# Side-chain replacements in a minibinder against a bacterial HIT family protein

The surface this binder covered was made mostly of loops, with a few short helical stretches, and mixed exposed hydrophobic side chains with backbone groups and charges. The target was a bacterial HIT family protein, and the binder was an 81-residue helical miniprotein.

Target sequence: MQRDQSCVFCQIVAGDTPCFKIFEDADNLGFLDIFPNTEGFSVIVPKEHHRSDFSLAPEATVTSLVKAARQLAAKIAAAYEDVDRCAVVMEGMMIDHLHAKVIPLHRTAGEEPSPDEKHTARGDEYFEAYPGYITTKIMSRMADQDHLAAVAGKINAAGD

Starting binder: SNPDNPALLVQLVSMIRQFISDKDFKRLYKRAKKIKDSGGKIKISDDQFDKAQDLVFDIIDNPSGDRSKQVDDLYDFISKL

Folding the sequences together gives this model.
């Protein structure tokens, strides 16, 4: 299995660095982004290292990843009463390891007032509710680790 | 302080791989890895981690070109830990 020691996702897959795991199958690992711009923002990666341009990755690897992302998206939506669905994005411009971002769309199920509350630091935007668009711009401050552990626990329990 | 801060520092440095030269990445990564591999001999307080985070995000958020000074500032900081 191909690995890159300097790749942060390879380090996470190897167990060399902490992560908040919320999904795993034979070929893929899903975990919370620690700089999320909305609660439950997550990443799912193949365990094998492939460059992040999904159009150049092996078809079987991309197919397996998309199936796993579909399952993770459903699991997250089941964990949150206010999430009708997740967006799935394969951008890959920061970390050069094939991945899909799975982004819960909060306050899209049920009747919730808009607008959302934003947190701003260094021009950061955090979305308590889906604002009608997706951005993959991360926060400049790592989320509270006790909060991330609670979010992972909530999502993992939904898979029971 | 969070005992995972050394491992999280390696994660922070790894995030900037594609924004800086190979030479600059290698020196930052080598120092961060040494801190992680110290087995707690080199401690990182939460305030120190927050400073490293600020320096890393200065590199990420300011894509205006030459990042040499920002890399030097980050390297100098983590070298003193």
């Amino acid at each position: 299995m191909q690995r890159d020691q300097s790749c942060v996702f390879c380090q996470i897959v190897a167990g060399d660095t902490p992560c908040f795991k919320i999904f795993e199958d034979a070929d893929n690992l899903g975990f919370l982004d620690i700089f999320p711009n909305t609660e439950g923002f997550s990443v799912i990666v193949p365990k094998e290292h492939h460059r992040s341009d999904f159009s150049l990755a092996p078809e079987a690897t991309v197919t397996s990843l998309v199936k796993a992302a579909r399952q993770l998206a459903a699991k997250i939506a089941a964990a949150y009463e206010d999430v009708d669905r997740c967006a799935v994005v394969m951008e890959g411009m920061m970390i050069d390891h094939l991945h899909a971002k799975v982004i819960p769309l909060h306050r899209t199920a049920g009747e919730e007032p808009s607008p959302d509350e934003k947190h701003t630091a260094r021009g950061d935007e955090y979305f308590e509710a889906y604002p009608g668009y997706i951005t993959t711009k991360i926060m400049s401050r790592m989320a509270d680790q006790d909060h991330l552990a609670a979010v992972a626990g909530k999502i993992n329990a939904a898979g029971d | 302080s969070n005992p995972d801060n050394p491992a999280l520092l390696v994660q922070l440095v790894s995030m900037i791989r594609q924004f800086i030269s190979d030479k600059d990445f290698k020196r930052l990564y080598k120092r961060a890895k040494k801190i992680k591999d110290s087995g707690g001999k080199i401690k990182i307080s939460d305030d120190q981690f927050d400073k490293a985070q600020d320096l890393v995000f200065d590199i990420i958020d300011n894509p205006s070109g030459d990042r040499s000074k920002q890399v030097d500032d980050l390297y100098d900081f983590i070298s003193k830990l």

Every structure and outcome here came from computation, and no affinity was measured. At each step, a script made one or more replacements in the baseline, meaning the best design up to that point.

## Helices 2 and 3 and the N-terminal loop

Step 1. When Y29->T/D50->N/D61->S was introduced, the predicted complex was much weaker. Binder Y29 had hydrogen-bonded to the backbone of target Q5 and rested on S6, whereas threonine made no steady contact. N50 still lay against target R141 but, being neutral, lost the salt bridge, and S61 gave up a marginal contact with target S140. Helices 2 and 3 both lost interactions, so the blame could not be divided.

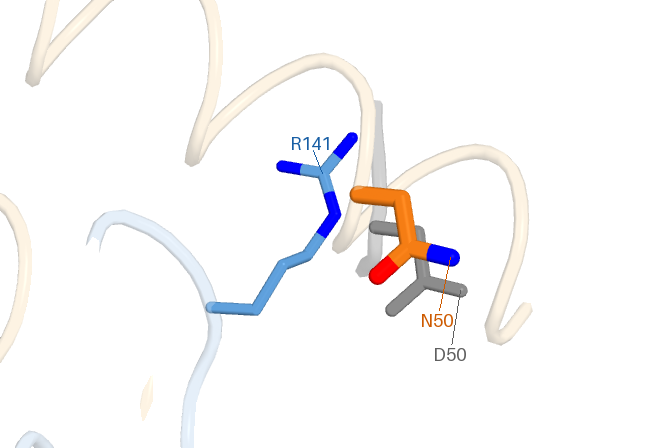
D50->N beside target R141, with the old side chain in gray, the new one in orange and the target in blue. Only one of the repeated predictions is pictured each time, with dashes for its possible hydrogen bonds; the discussion ignores those that don't recur across predictions.

Step 2. Judged against the baseline, D4->M/F25->T/D54->E diminished predicted binding. Binder M4 lost the contact with target P18, and the small T25 only grazed target S6, where phenylalanine had packed. E54 kept its negative charge but lost the salt bridge to target R141, a reminder that charge pairing also depends on geometry.

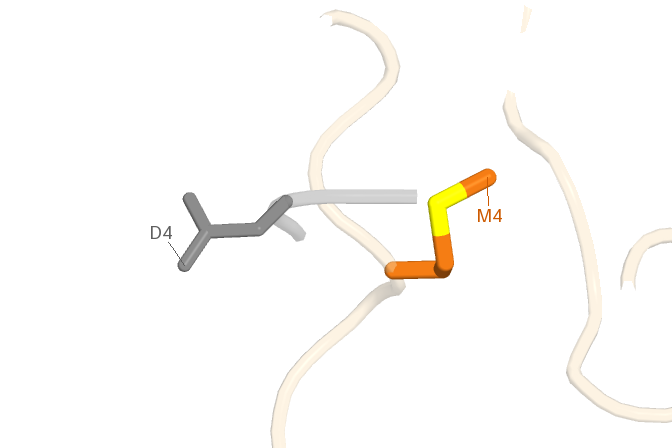
D4->M, with the old binder laid onto the new pose and no target residue near enough to draw.

## Helix 1 and the binder's periphery

Step 3. L8->Y/Q11->A/K23->E had a computed consequence for complex formation: a gain. Leucine at binder position 8 had packed only against target M142. Tyrosine reached I34 and Q145 as well, and hydrogen-bonded to Q145. Binder A11 gave up glutamine's hydrogen bonds to target T17 and the P18 backbone, while position 23 stayed out of contact. The larger ring was the likeliest source of the gain, although it was not tested alone. All three replacements entered the baseline.

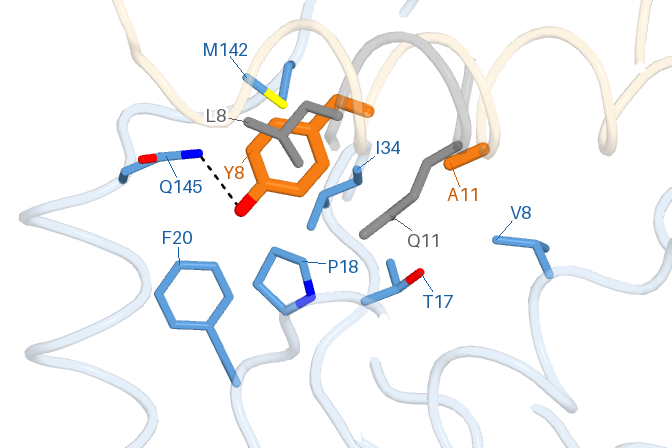
L8->Y and Q11->A among target V8, T17, P18, I34, M142 and Q145.

Step 4. The calculations indicated that Y8->F/Q18->P/F57->A strongly disfavored complex formation. Binder F8 kept the ring's packing but had no hydroxyl for target Q145. P18 in the binder lost glutamine's hydrogen bonds to target S52 and the G92 and M94 backbone, and proline also tends to distort helices. Binder A57 was too short to cover target F35, I138, M139 and S140 as phenylalanine had. Any of these could have been costly.

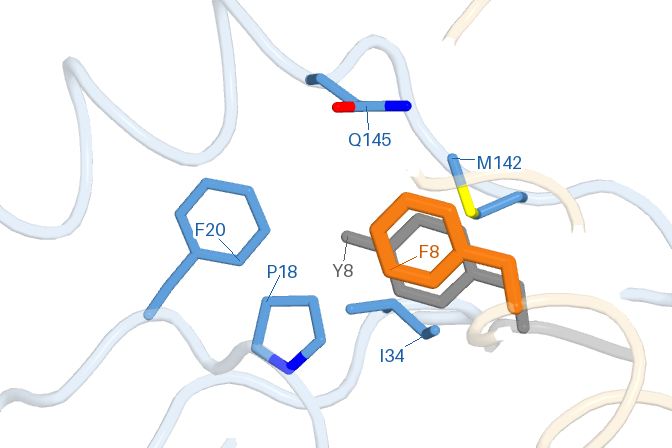
Y8->F beside target P18, F20, I34, M142 and Q145.

Step 5. Following F77->H, predicted affinity stayed about level with the baseline. This position in binder helix 4 had no steady target contact with either ring, which fitted the neutral result. The replacement was not kept.

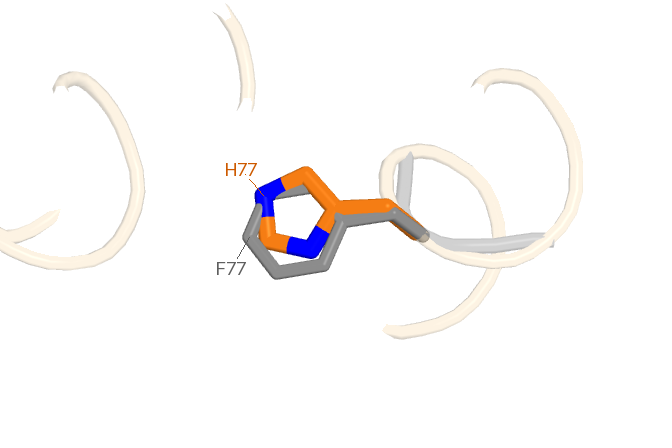
F77->H, with no target residue within drawing distance.

Step 6. With V10->A/Y29->H/K33->A introduced, the modelled complex was essentially no different, and the baseline stood. Binder A10 and A33 lost their predecessors' packing against target V8 and Q11, respectively. Binder H29 still rested on target S6 but dropped the hydrogen bond to the Q5 backbone. That bond therefore looked dispensable, at least with a ring in place, and its loss seemed unlikely to explain step 1 alone.

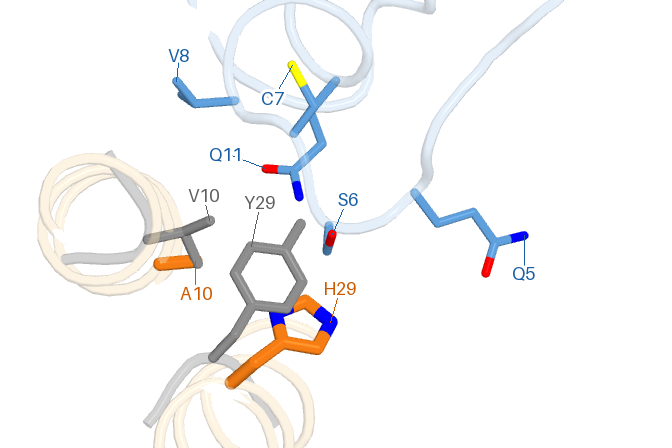
Y29->H and V10->A near target Q5, S6, C7, V8 and Q11.

Step 7. Compared with the baseline, N5->Y improved predicted binding and was carried forward. Asparagine had made no steady contact, and tyrosine only brushed target M142. However, binder P3 now packed against target M142 and Q145, and binder S14 regained a hydrogen bond to target Q11, while some other contacts faded. The replacement earned the credit because it came alone, but it may have acted indirectly, by settling the binder's N-terminus against the target.

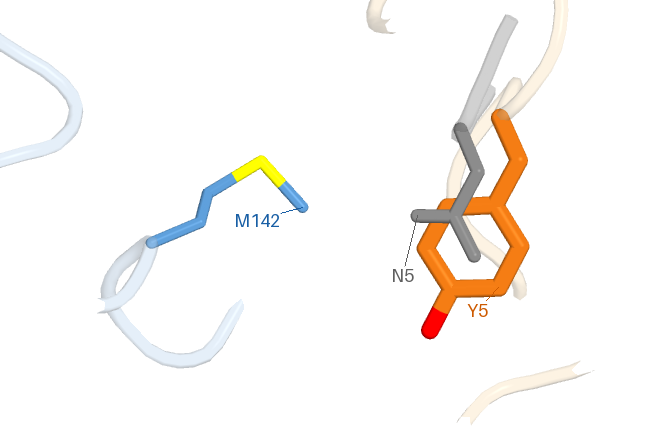
N5->Y next to target M142.

Step 8. Y8->F/Q18->P/G39->D produced a large computed loss in complex formation. Binder F8 retained target I34 and M142 but lost T17, P18 and Q145. At binder position 18, proline lay against target M94, where glutamine had touched D96, and loop position 39 stayed out of contact. Binder F57 was intact this time, so the pair shared with step 4 became the main suspect, though the missing hydroxyl could not be separated from the proline.

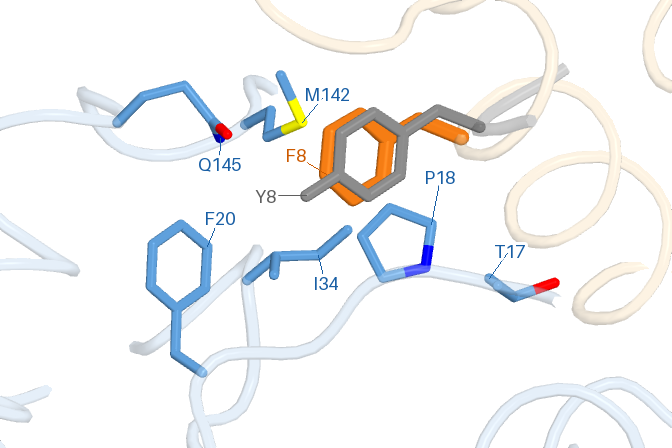
Y8->F with target T17, P18, F20, I34, M142 and Q145.

Step 9. By calculation, Y8->V/L12->F/F19->E disfavored complex formation. The binder's valine reached target I34 and M142 but lost tyrosine's wider packing and its hydrogen bond. Binder F12 packed against target F35, as leucine had. Binder E19 lost contact with target M94, plausibly because a carboxylate is a poor partner for a greasy methionine.

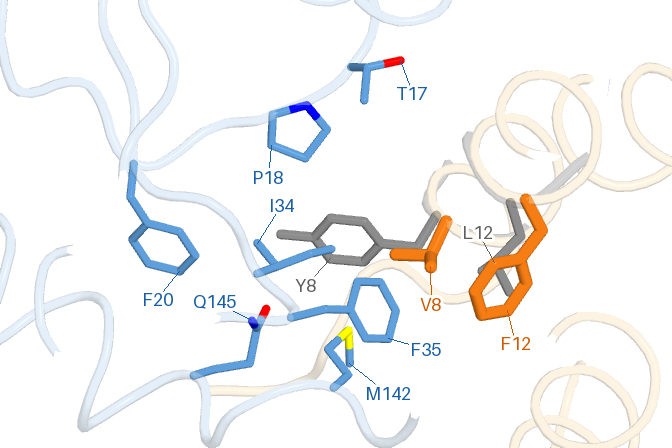
Y8->V and L12->F near target P18, I34, F35, M142 and Q145.

## Helix 3 and the contacts along helix 1

Step 10. After Q48->E, predicted affinity decreased relative to the baseline. Neither side chain at this helix 3 position made steady contact with the target, and the only other contact change was a new hydrogen bond from binder Q18 to the target M94 backbone. The contacts did not explain the loss.

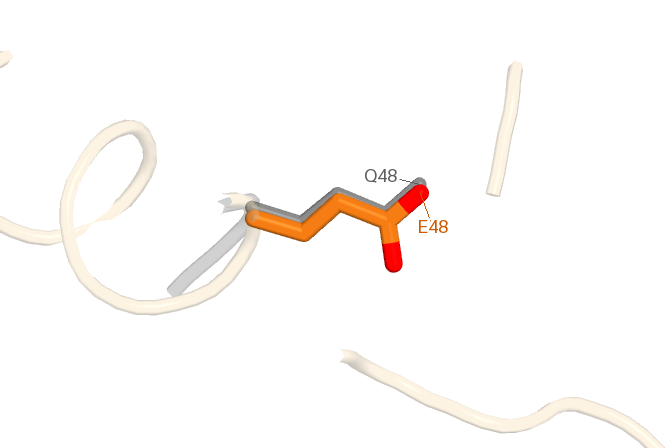
Q48->E, with no target residue close enough to show.

Step 11. When Y8->M/S14->H/D54->F went in, the predicted complex became far weaker. Binder M8 touched only target M142. H14 added packing against target S6 and C7 but lost serine's hydrogen bond to target Q11, and F54 abandoned the salt bridge with target R141. As in step 2, losing that bridge accompanied a poorer result, again alongside other changes.

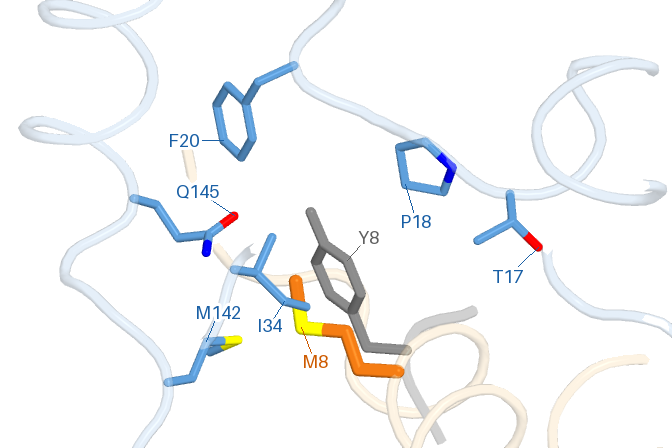
Y8->M beside target T17, P18, F20, I34, M142 and Q145.

Step 12. Against the baseline, P3->F/L12->K/F57->L greatly diminished predicted binding. No reliable pose emerged, so the new contacts could not be read. Previously, binder P3 had rested on target M142 and Q145, while binder L12 and F57 had both covered target F35. Placing a charge against that ring while shrinking its other partner could have undone the hydrophobic center of the interface.

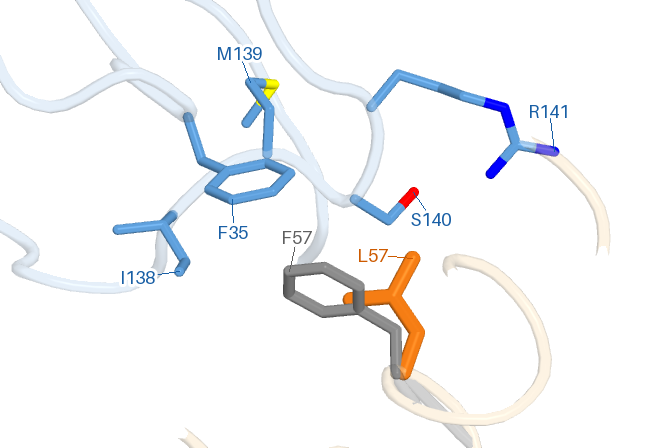
F57->L, laid onto the earlier design's pose, near target F35, I138, M139, S140 and R141.

Step 13. A11->Y/S68->E/D72->N brought a computed gain in complex formation, and all three were kept. Binder A11 had only skimmed the target, but tyrosine packed against target V8, F9, I12, I34, F35 and I95. Binder Q18 also recovered hydrogen bonds to target S52 and the G92 backbone. Positions 68 and 72 in helix 4 made no steady contact before or after, so filling this hydrophobic pocket was the most plausible cause, though it was not isolated.

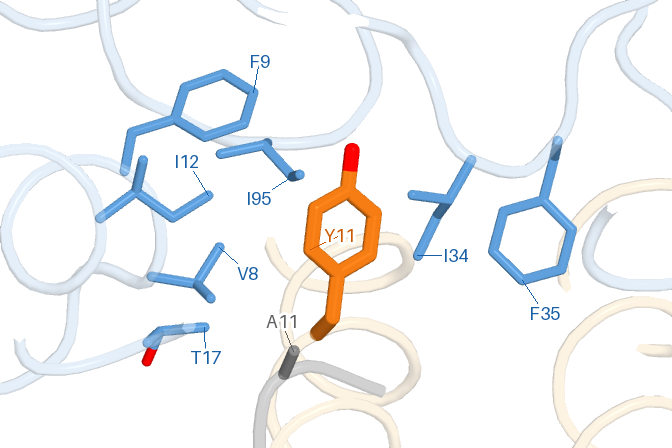
A11->Y among target V8, F9, I12, T17, I34, F35 and I95.

## The polar edges of the interface

Step 14. The calculations found D61->H roughly neutral toward complex formation, and it was not adopted. The binder's aspartate had formed a salt bridge with target K137, whereas histidine simply lay against that lysine. Either the bridge contributed little or the packing made up for it.

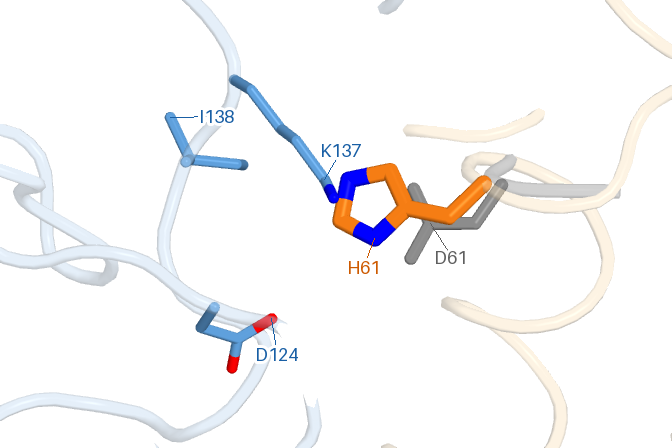
D61->H near target D124, K137 and I138.

Step 15. Following R17->Y/Q18->T/F19->H, predicted affinity fell below the baseline. Binder Y17 gained packing against target D96. The shorter T18 hydrogen-bonded to the backbone of target M93 and M94 but no longer reached S52 or G92. Binder H19 traded phenylalanine's packing on both methionines for a hydrogen bond to the M93 backbone. The new interactions apparently did not repay the lost reach and hydrophobic cover.

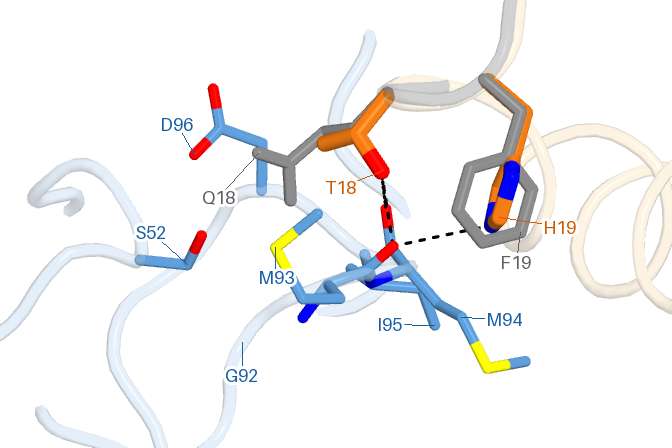
Q18->T and F19->H beside target S52, G92, M93, M94, I95 and D96.

Step 16. With D50->E in place, the modelled complex was about as tight as before, and the baseline was retained. The binder's glutamate preserved the salt bridge to target R141 and added some packing against it, so either acid appeared to fit here.

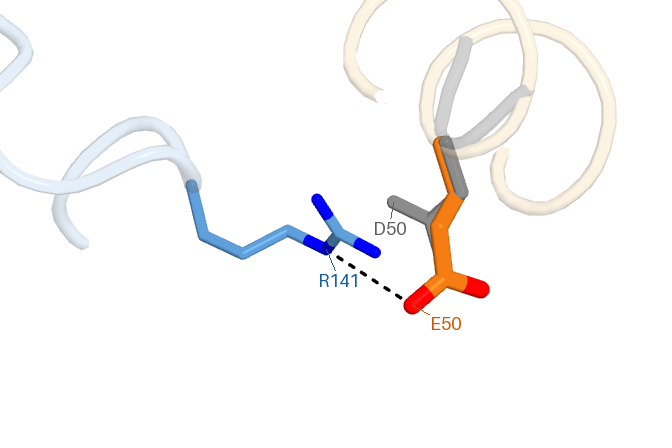
D50->E beside target R141.

## The whole interface

The best design came from step 13 and differed from the start by N5->Y/L8->Y/Q11->Y/K23->E/S68->E/D72->N. It was predicted to bind far better than the starting design, with a confidently modelled interface.

Final binder: SNPDYPAYLVYLVSMIRQFISDEDFKRLYKRAKKIKDSGGKIKISDDQFDKAQDLVFDIIDNPSGDREKQVNDLYDFISKL

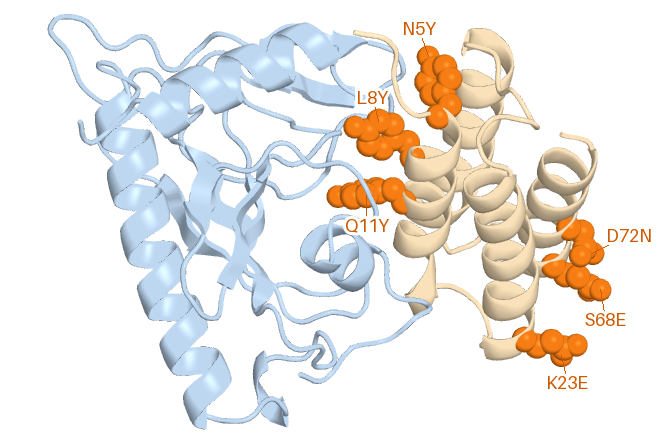
The final complex, with the target in pale blue, the binder in pale orange and side chains that differ from the start as orange spheres.

The predictions favored large aromatic side chains along binder helix 1. Y11 filled the pocket lined by target V8, F9, I12, I34, F35 and I95. Y8 spanned target P18, I34 and M142 and hydrogen-bonded to Q145, and Y5 helped despite only modest contact with M142. Binder L12, M15 and F57 gave target F35 hydrophobic cover, and binder F19 did the same for target M93 and M94.

Among the polar contacts, the preferred designs kept a long glutamine at binder position 18, reaching target S52 and the nearby loop backbone, and acids at 50 and 54 facing target R141. Position 50 accepted either acid, although its bridge vanished in step 3 without preventing a gain. Binder positions 10, 33, 61 and 77 tolerated the replacements in steps 5, 6 and 14, as did position 29 with histidine.

The predictions argued against giving up Y8 or D54, putting proline or threonine at 18, placing charged or polar side chains at 12 or 19, and shrinking F57. Those warnings came from combined replacements and were therefore tentative. Q48->E was disfavored on its own, so even a binder position without steady target contact could not be assumed free to change.